# Side-chain swaps in a minibinder against a Ralstonia solanacearum thioesterase

The starting design was a 63-residue minibinder that laid two helices against a thioesterase protein from Ralstonia solanacearum. None of the binders described here was made or assayed; their structures and binding effects are all predictions.

Target sequence: MSQPEHPAETVSLPAGKQPAVRVMPMPADANVHGDVFGGWIMAQVDIAGSIPAVVRANGRVATVAVNSFVFKQPVYVGDLVSFYASVAKTGRTSITVDVEVYAQRMGSNGRHETVKVTEATLTYVATDESRKPRMLPPL

Starting binder sequence: MRKDEFIEIFESHLKSFLKFAKEFLETSNPSEGDIQLVLKFFKETLKNFLNYAKDELEEEEEQ

Predicted starting complex, target first:
């Protein structure tokens, strides 16, 4: 019994959420076959995660750890890539952020499809102008 | 920060770096620029982590 032509797990973008970053990779961000470099994706994940971290900290943050980073699907030139970031937990000076990454592309059936391409968790620390850790403001 | 929380975060970071590096090297022929980007990111993150850990240890000693 043959499978339908749905090789990737097709999902929907997170309902009711705005992405922190939405971008289309350029050819310079990929190899000659159009596969986007993992370093580029990592850099975008860090930028995306810092956005809610900066909001929570009401100021500067610095990345202190990559708690997890999972590549699920390749990213290609021509994908519309959306990065969703949300604060998972906080400490005295720290902000732990979950990042989920989705790519929208033209599927083999000629319809748009959305796939989850990356999941990550990063920890940021609020810093002052001297780059020393700073207490998070109260909620 | 409790000592075990610090070790857990540090261990998770190192494990994530190793997993990332393996996945990265298993893709065909990463560019020199992409390699330098990844290395710079992990070097800066480790520096930041050490500053964070130092601050947490000093704060606990003052309490």

The binder's first helix ran along the target strand from Ala65 to Phe71, with binder His13 and Ser16 hydrogen bonding to the backbone of target Val66. The second helix began beside target Phe37 and Gly39, passed over target Met42 and Val64, and ended with acidic side chains around target Arg92. Each trial made one swap in the binder, starting from the best design so far, and was judged against that design.

1. The predicted effect of F24R on affinity was detrimental. Binder Phe24, in the first helix, had only grazed target Gly39, yet with arginine there the binder could not be placed reliably on the target. So slight a contact does not explain the loss, though the ring may have helped hold the binder's own helices together. Phe24 was retained.

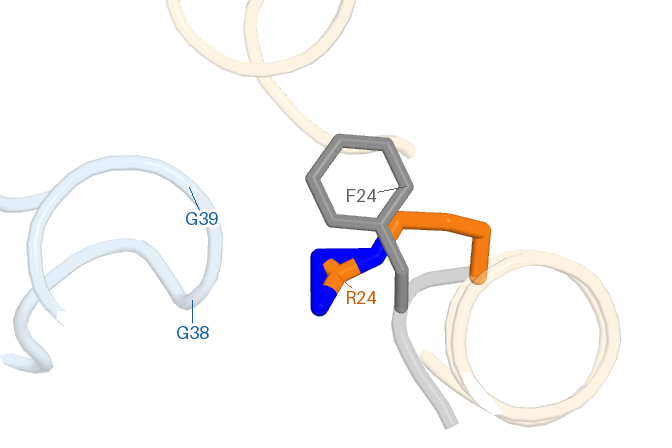
F24R overlaid on the earlier design's pose near target Gly38 and Gly39, with the old side chain gray, the new one orange and target residues blue. In every panel, a dashed line is a polar contact in that particular model; a bond that most other predictions lack is treated as absent in the text.

2. Given F20H, the model expected greatly diminished binding. Binder Phe20 had reached from the first helix into a hydrophobic patch formed by target Met42, Phe69 and Phe71, and the histidine variant had no dependable bound position. A smaller, more polar ring was probably a poor match for these greasy side chains, and the swap was dropped.

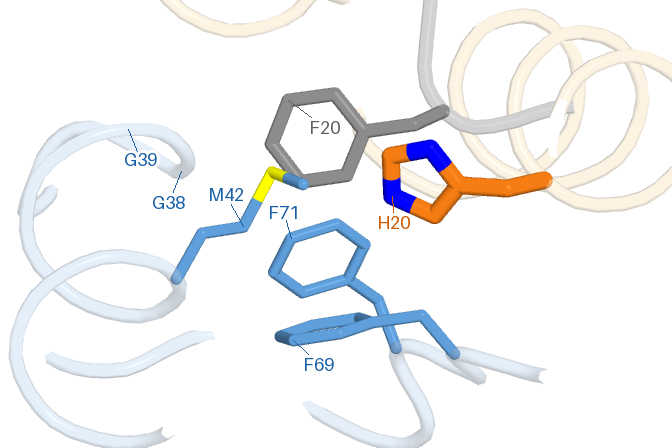
F20H with target Gly38, Gly39, Met42, Phe69 and Phe71.

3. Our model estimated that E56F diminished binding. Binder Glu56, late in the second helix, had formed a salt bridge with target Arg92, whereas phenylalanine found no lasting partner. Binder Asp55 also lost its bridge to that arginine, and binder Tyr52 traded contact with target Val64 and Ser94 for Pro133. Removing the charge seemed to unsettle this end of the interface, so Glu56 stayed.

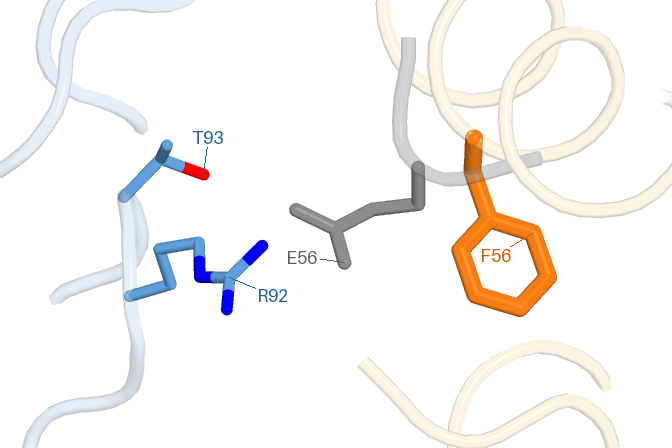
E56F beside target Arg92 and Thr93.

4. In our computational screen, F20L was predicted to weaken binding. Leucine still touched target Met42, Phe69 and Phe71, but other contacts shifted, including the loss of a hydrogen bond from binder Asp34 to the backbone of target Trp40. Together with the histidine result, this suggested that the patch needed a broad ring as well as hydrophobic character. Phe20 was kept.

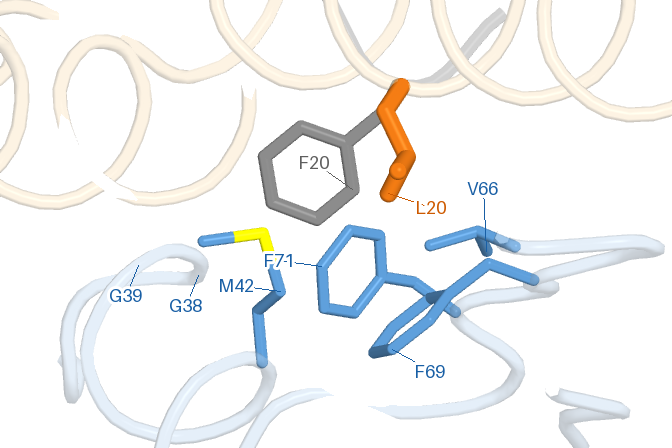
F20L with target Gly38, Gly39, Met42, Val66, Phe69 and Phe71.

5. For D55S, essentially no effect on affinity was expected. Binder Asp55, in the second helix, had formed a salt bridge with target Arg92 and rested against target Pro133. Serine kept the proline contact and hydrogen bonded to the arginine, which may have sufficed with binder Glu56 and Glu59 supplying negative charge nearby. The swap was not adopted.

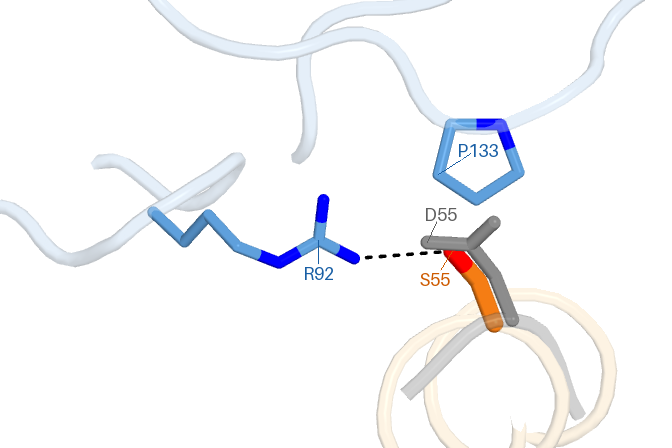
D55S beside target Arg92 and Pro133.

6. Given Y52W, the model expected greatly improved binding. Binder Tyr52, in the second helix, had lain against target Val64, Ser94 and Val125. Tryptophan kept those contacts, reached target Pro133 and hydrogen bonded to target Thr93. Binder Glu56 also gained a hydrogen bond to that threonine, while binder Asn48 lost touch with target Ala62. The larger indole probably covered this mostly nonpolar surface more fully, while offering a ring NH to its polar edge. This variant became the best design so far.

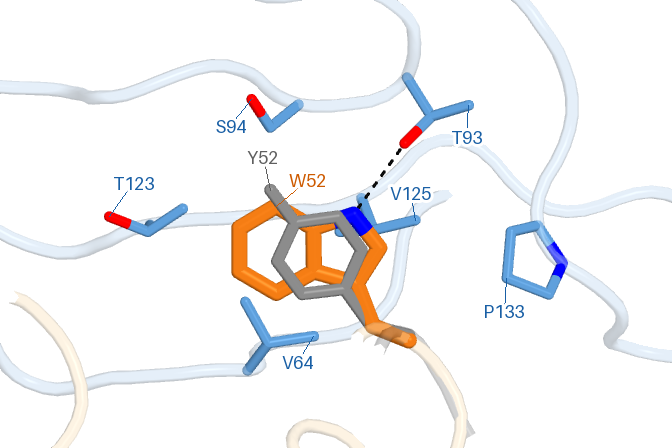
Y52W among target Val64, Thr93, Ser94, Thr123, Val125 and Pro133.

7. Our model estimated that T45I reduced binding. Binder Thr45, midway along the second helix, had touched target Thr63, Val64 and Ala65, and isoleucine touched the same residues. The contacts therefore did not explain the result, although a bulkier side chain lacking a hydroxyl may have fitted less comfortably against the strand. Thr45 remained.

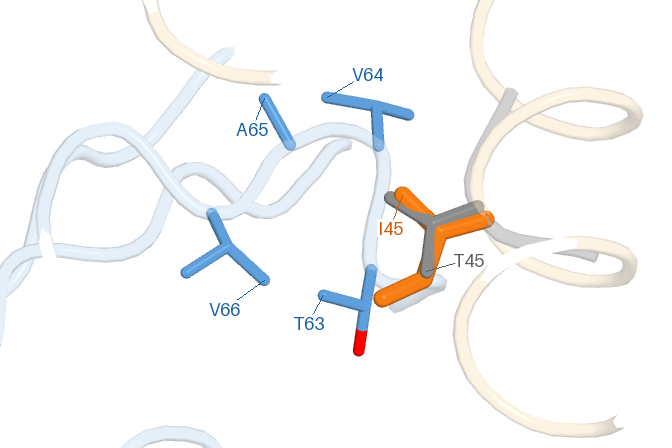
T45I against target Thr63, Val64, Ala65 and Val66.

8. In our computational screen, F49Y was predicted to leave binding about the same. At this second-helix position, either ring leaned on target Val64. The added hydroxyl found no partner on the target and apparently cost little, so the design continued with Phe49.

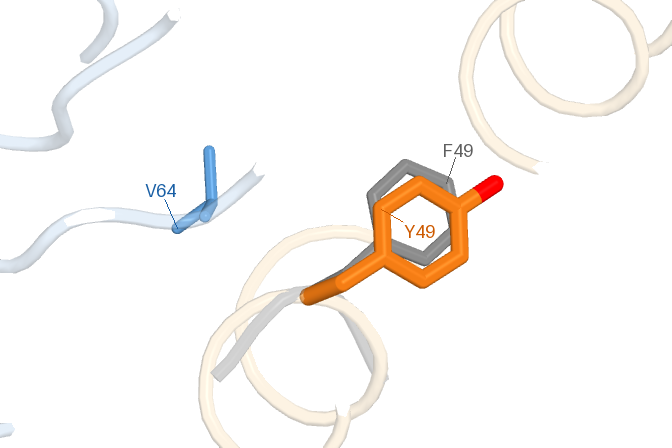
F49Y next to target Val64.

9. The modelled effect of W52F on affinity was detrimental. Phenylalanine preserved contact with target Val64, Ser94 and Val125, but gave up target Pro133 and the hydrogen bond to target Thr93. Some contacts along the binder's first helix were rearranged too. Both tyrosine and phenylalanine had now fallen short of tryptophan, pointing to the indole's size, its hydrogen bond or both. Trp52 was kept.

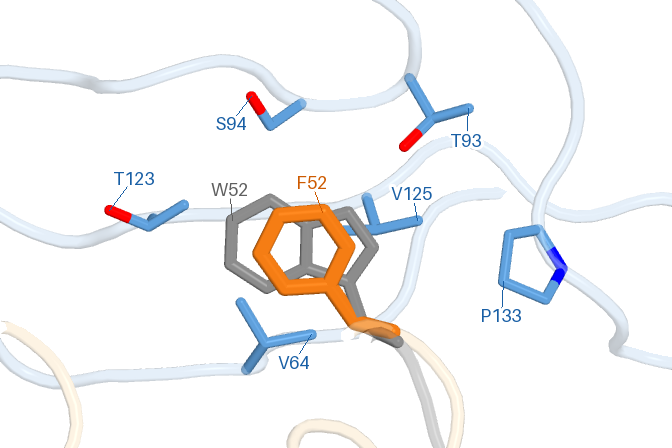
W52F among target Val64, Thr93, Ser94, Thr123, Val125 and Pro133.

10. Given E23H, the model expected improved binding. Binder Glu23, late in the first helix, had only brushed target Phe71, and histidine made no persistent contact with the target. Elsewhere some contacts disappeared, including a hydrogen bond from binder Ser16 to the backbone of target Asn67. The contacts did not account for the gain, though removing a charge beside a hydrophobic patch may have helped. His23 joined Trp52 in the best design so far.

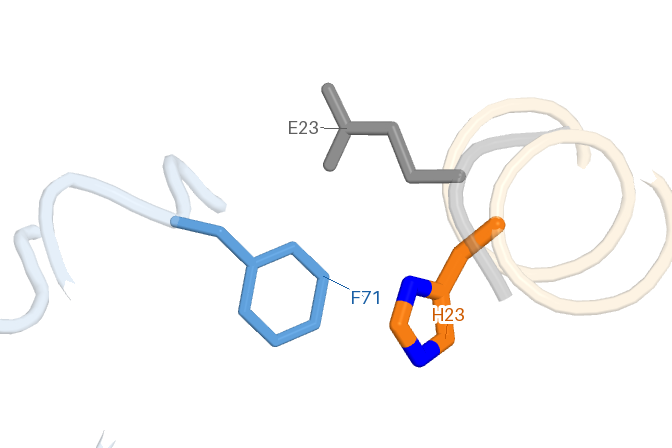
E23H near target Phe71.

11. Our model estimated that R2V diminished binding. Position 2 lay in the loop at the binder's amino terminus, where neither side chain engaged the target. Binder Trp52 lost contact with target Thr123, while binder Phe41 gained contact with target Thr63. Any effect was presumably indirect, and Arg2 was left in place.

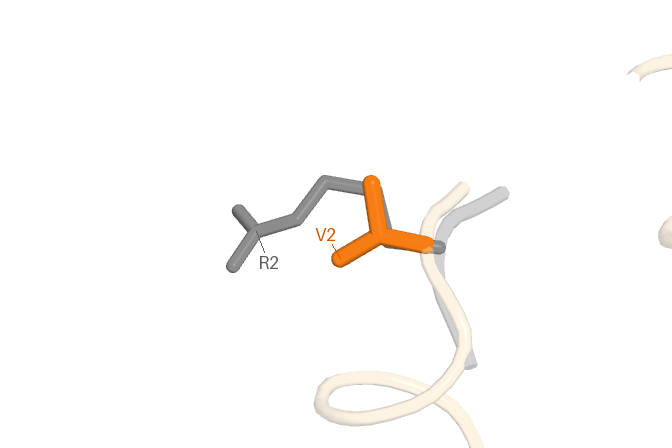
R2V, with no target residue near enough to draw.

12. In our computational screen, I9L was predicted to leave binding largely unchanged. Binder Ile9, in the first helix, had skimmed target Ala65 and Asn67, and leucine settled more firmly against both. Closer contact at this margin of the interface seemed to be worth little, and the swap was not carried forward.

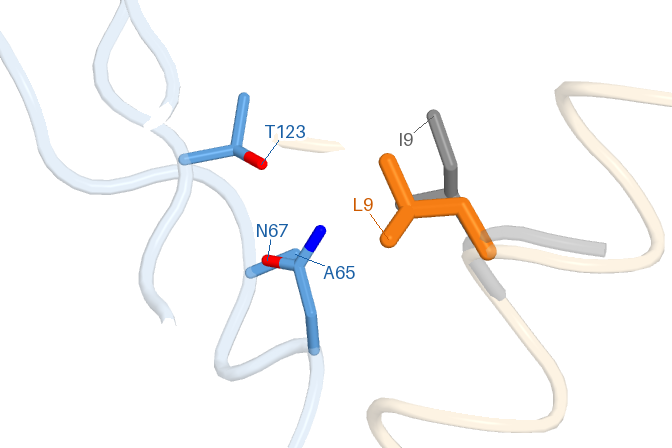
I9L with target Ala65, Asn67 and Thr123.

13. For K15N, no appreciable effect on affinity was expected. Neither lysine nor asparagine at this first-helix position held a contact with the target, which probably explains why the charge could be removed without consequence. The design kept Lys15.

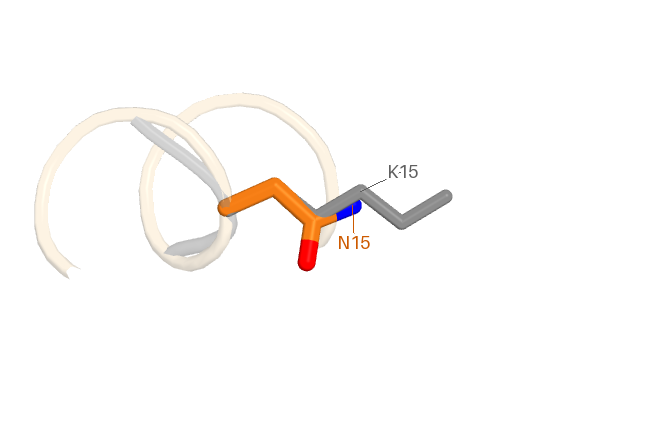
K15N, with no target residue within drawing range.

14. Given F41Y, the model expected essentially unaltered binding. Binder Phe41, in the second helix, had sat against target Met42, Asp46 and Val66. Tyrosine kept these contacts and added a hydrogen bond to the aspartate. Polar groups must shed water to pair at an interface, and that cost may have cancelled the benefit. Phe41 stayed.

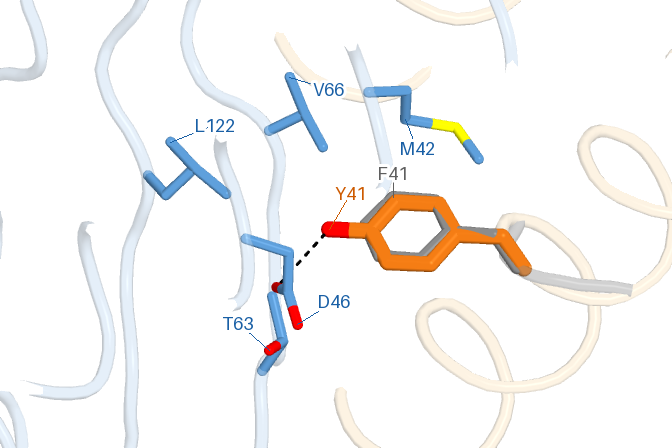
F41Y with target Met42, Asp46, Thr63, Val66 and Leu122.

15. Our model estimated that D34S weakened binding. In the best design so far, binder Asp34, early in the second helix, touched target Phe37 and hydrogen bonded to the backbone of target Gly38 and Gly39. Serine kept only the phenylalanine contact. These glycines begin a target helix, where exposed backbone NH groups suit a carboxylate, and the short, neutral serine probably could not cap it. Asp34 was retained.

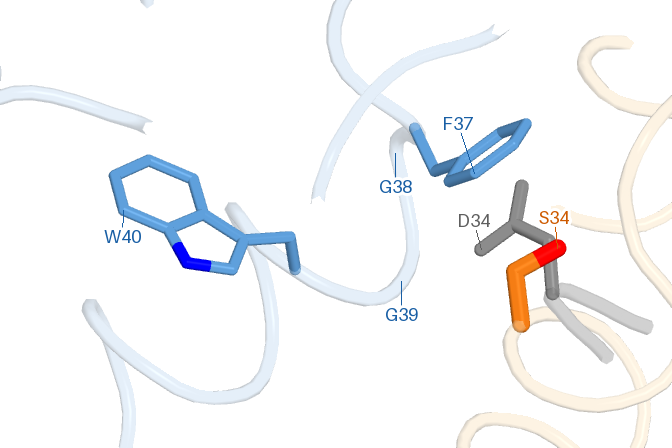
D34S beside target Phe37, Gly38, Gly39 and Trp40.

16. In our computational screen, T45K was predicted to weaken binding. Lysine kept the threonine's contact with target Thr63 and added a salt bridge to target Asp46. Farther along the helix, however, binder Asp55 lost its bridge to target Arg92, and binder Trp52 exchanged target Thr123 for Pro133. As with isoleucine, extra bulk here may have disturbed the seating of the helix. The swap was discarded.

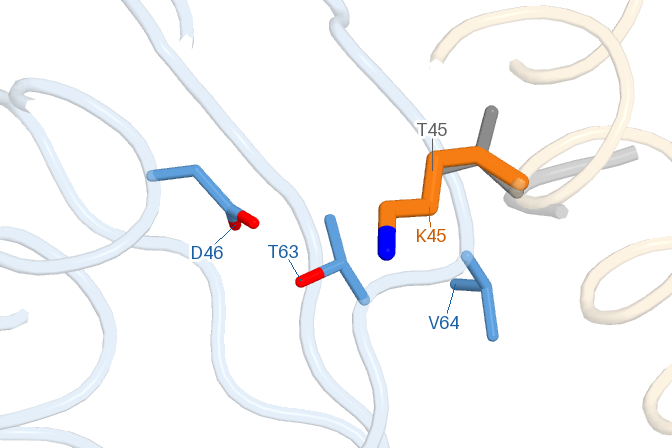
T45K with target Asp46, Thr63 and Val64.

17. The predicted effect of H13V on affinity was strongly detrimental. Binder His13, in the first helix, had lain against target Ala65 and Val66 and hydrogen bonded to the backbone of the latter. Valine reached only the alanine, and binder Phe42 also lost contact with target Val66. Histidine likely anchored the helix by satisfying an exposed backbone group of the strand, which a short hydrocarbon side chain cannot do. His13 was kept.

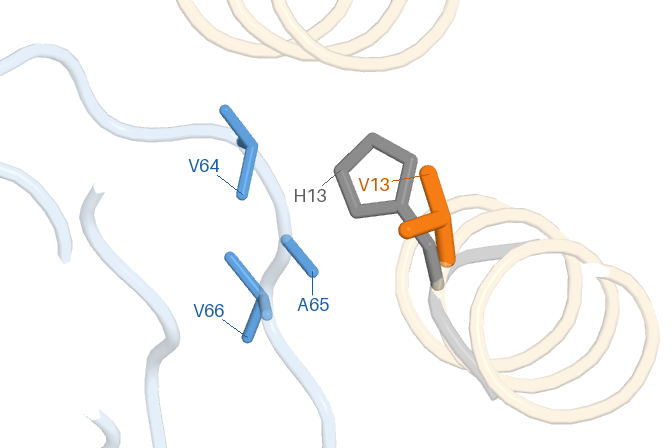
H13V against target Val64, Ala65 and Val66.

18. Given F42I, the model expected diminished binding. Binder Phe42, in the second helix, had contacted target Met42 and Val66, whereas isoleucine held neither, probably for lack of reach. Binder Ser16 gained hydrogen bonds to the backbone of target Asn67 and Ser68, but binder Glu56 lost its bond to target Thr93. Phe42 remained.

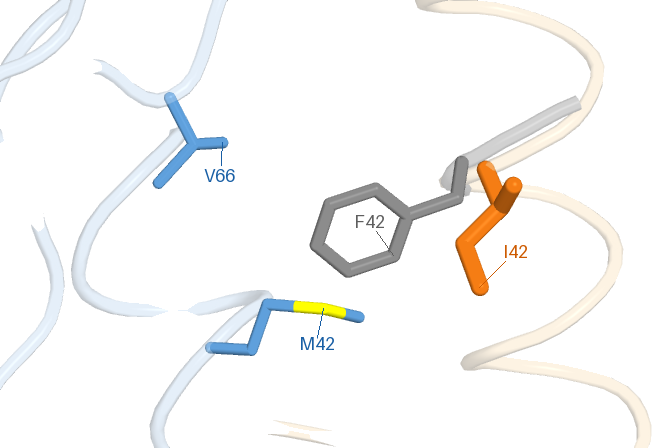
F42I near target Met42 and Val66.

The best design overall carried Y52W and E23H. It was predicted to bind far better than the starting design, and its interface was modelled with confidence.

Final binder sequence: MRKDEFIEIFESHLKSFLKFAKHFLETSNPSEGDIQLVLKFFKETLKNFLNWAKDELEEEEEQ

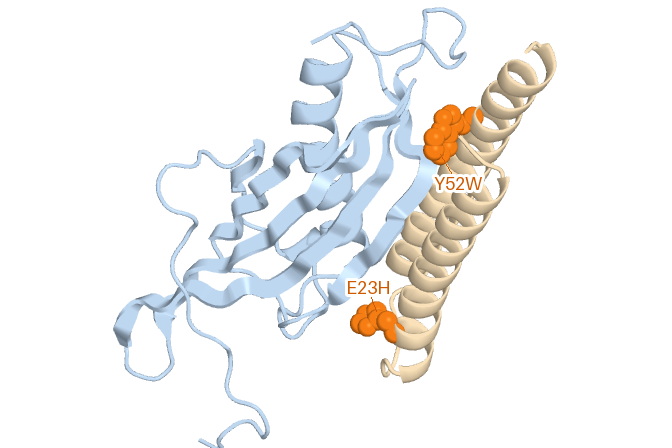
The final complex, with the target pale blue, the binder pale orange and the side chains changed by E23H and Y52W as orange spheres.

Against this target, the predictions favor large aromatic side chains on two surfaces. Tryptophan at binder position 52 covers target Val64, Ser94, Thr123 and Val125 and hydrogen bonds to target Thr93. Phenylalanines at binder positions 20 and 42 meet the patch formed by target Met42, Val66, Phe69 and Phe71. Binder positions 41 and 49 accept either phenylalanine or tyrosine.

The predictions also favor specific polar anchors: binder His13 on the backbone of target Val66, binder Asp34 at the start of the target helix, and binder Glu56 beside target Arg92. Histidine is preferred to glutamate at binder position 23, for reasons that remain unclear.

The swaps to avoid, by these predictions, are those that shrink the key rings, remove the polar anchors or put a bulkier residue in place of binder Thr45. Binder Arg2 and Phe24 also deserve caution despite making little or no target contact. An added hydrogen bond or salt bridge to target Asp46 brought no predicted gain, so aromatic coverage and the existing anchors come first.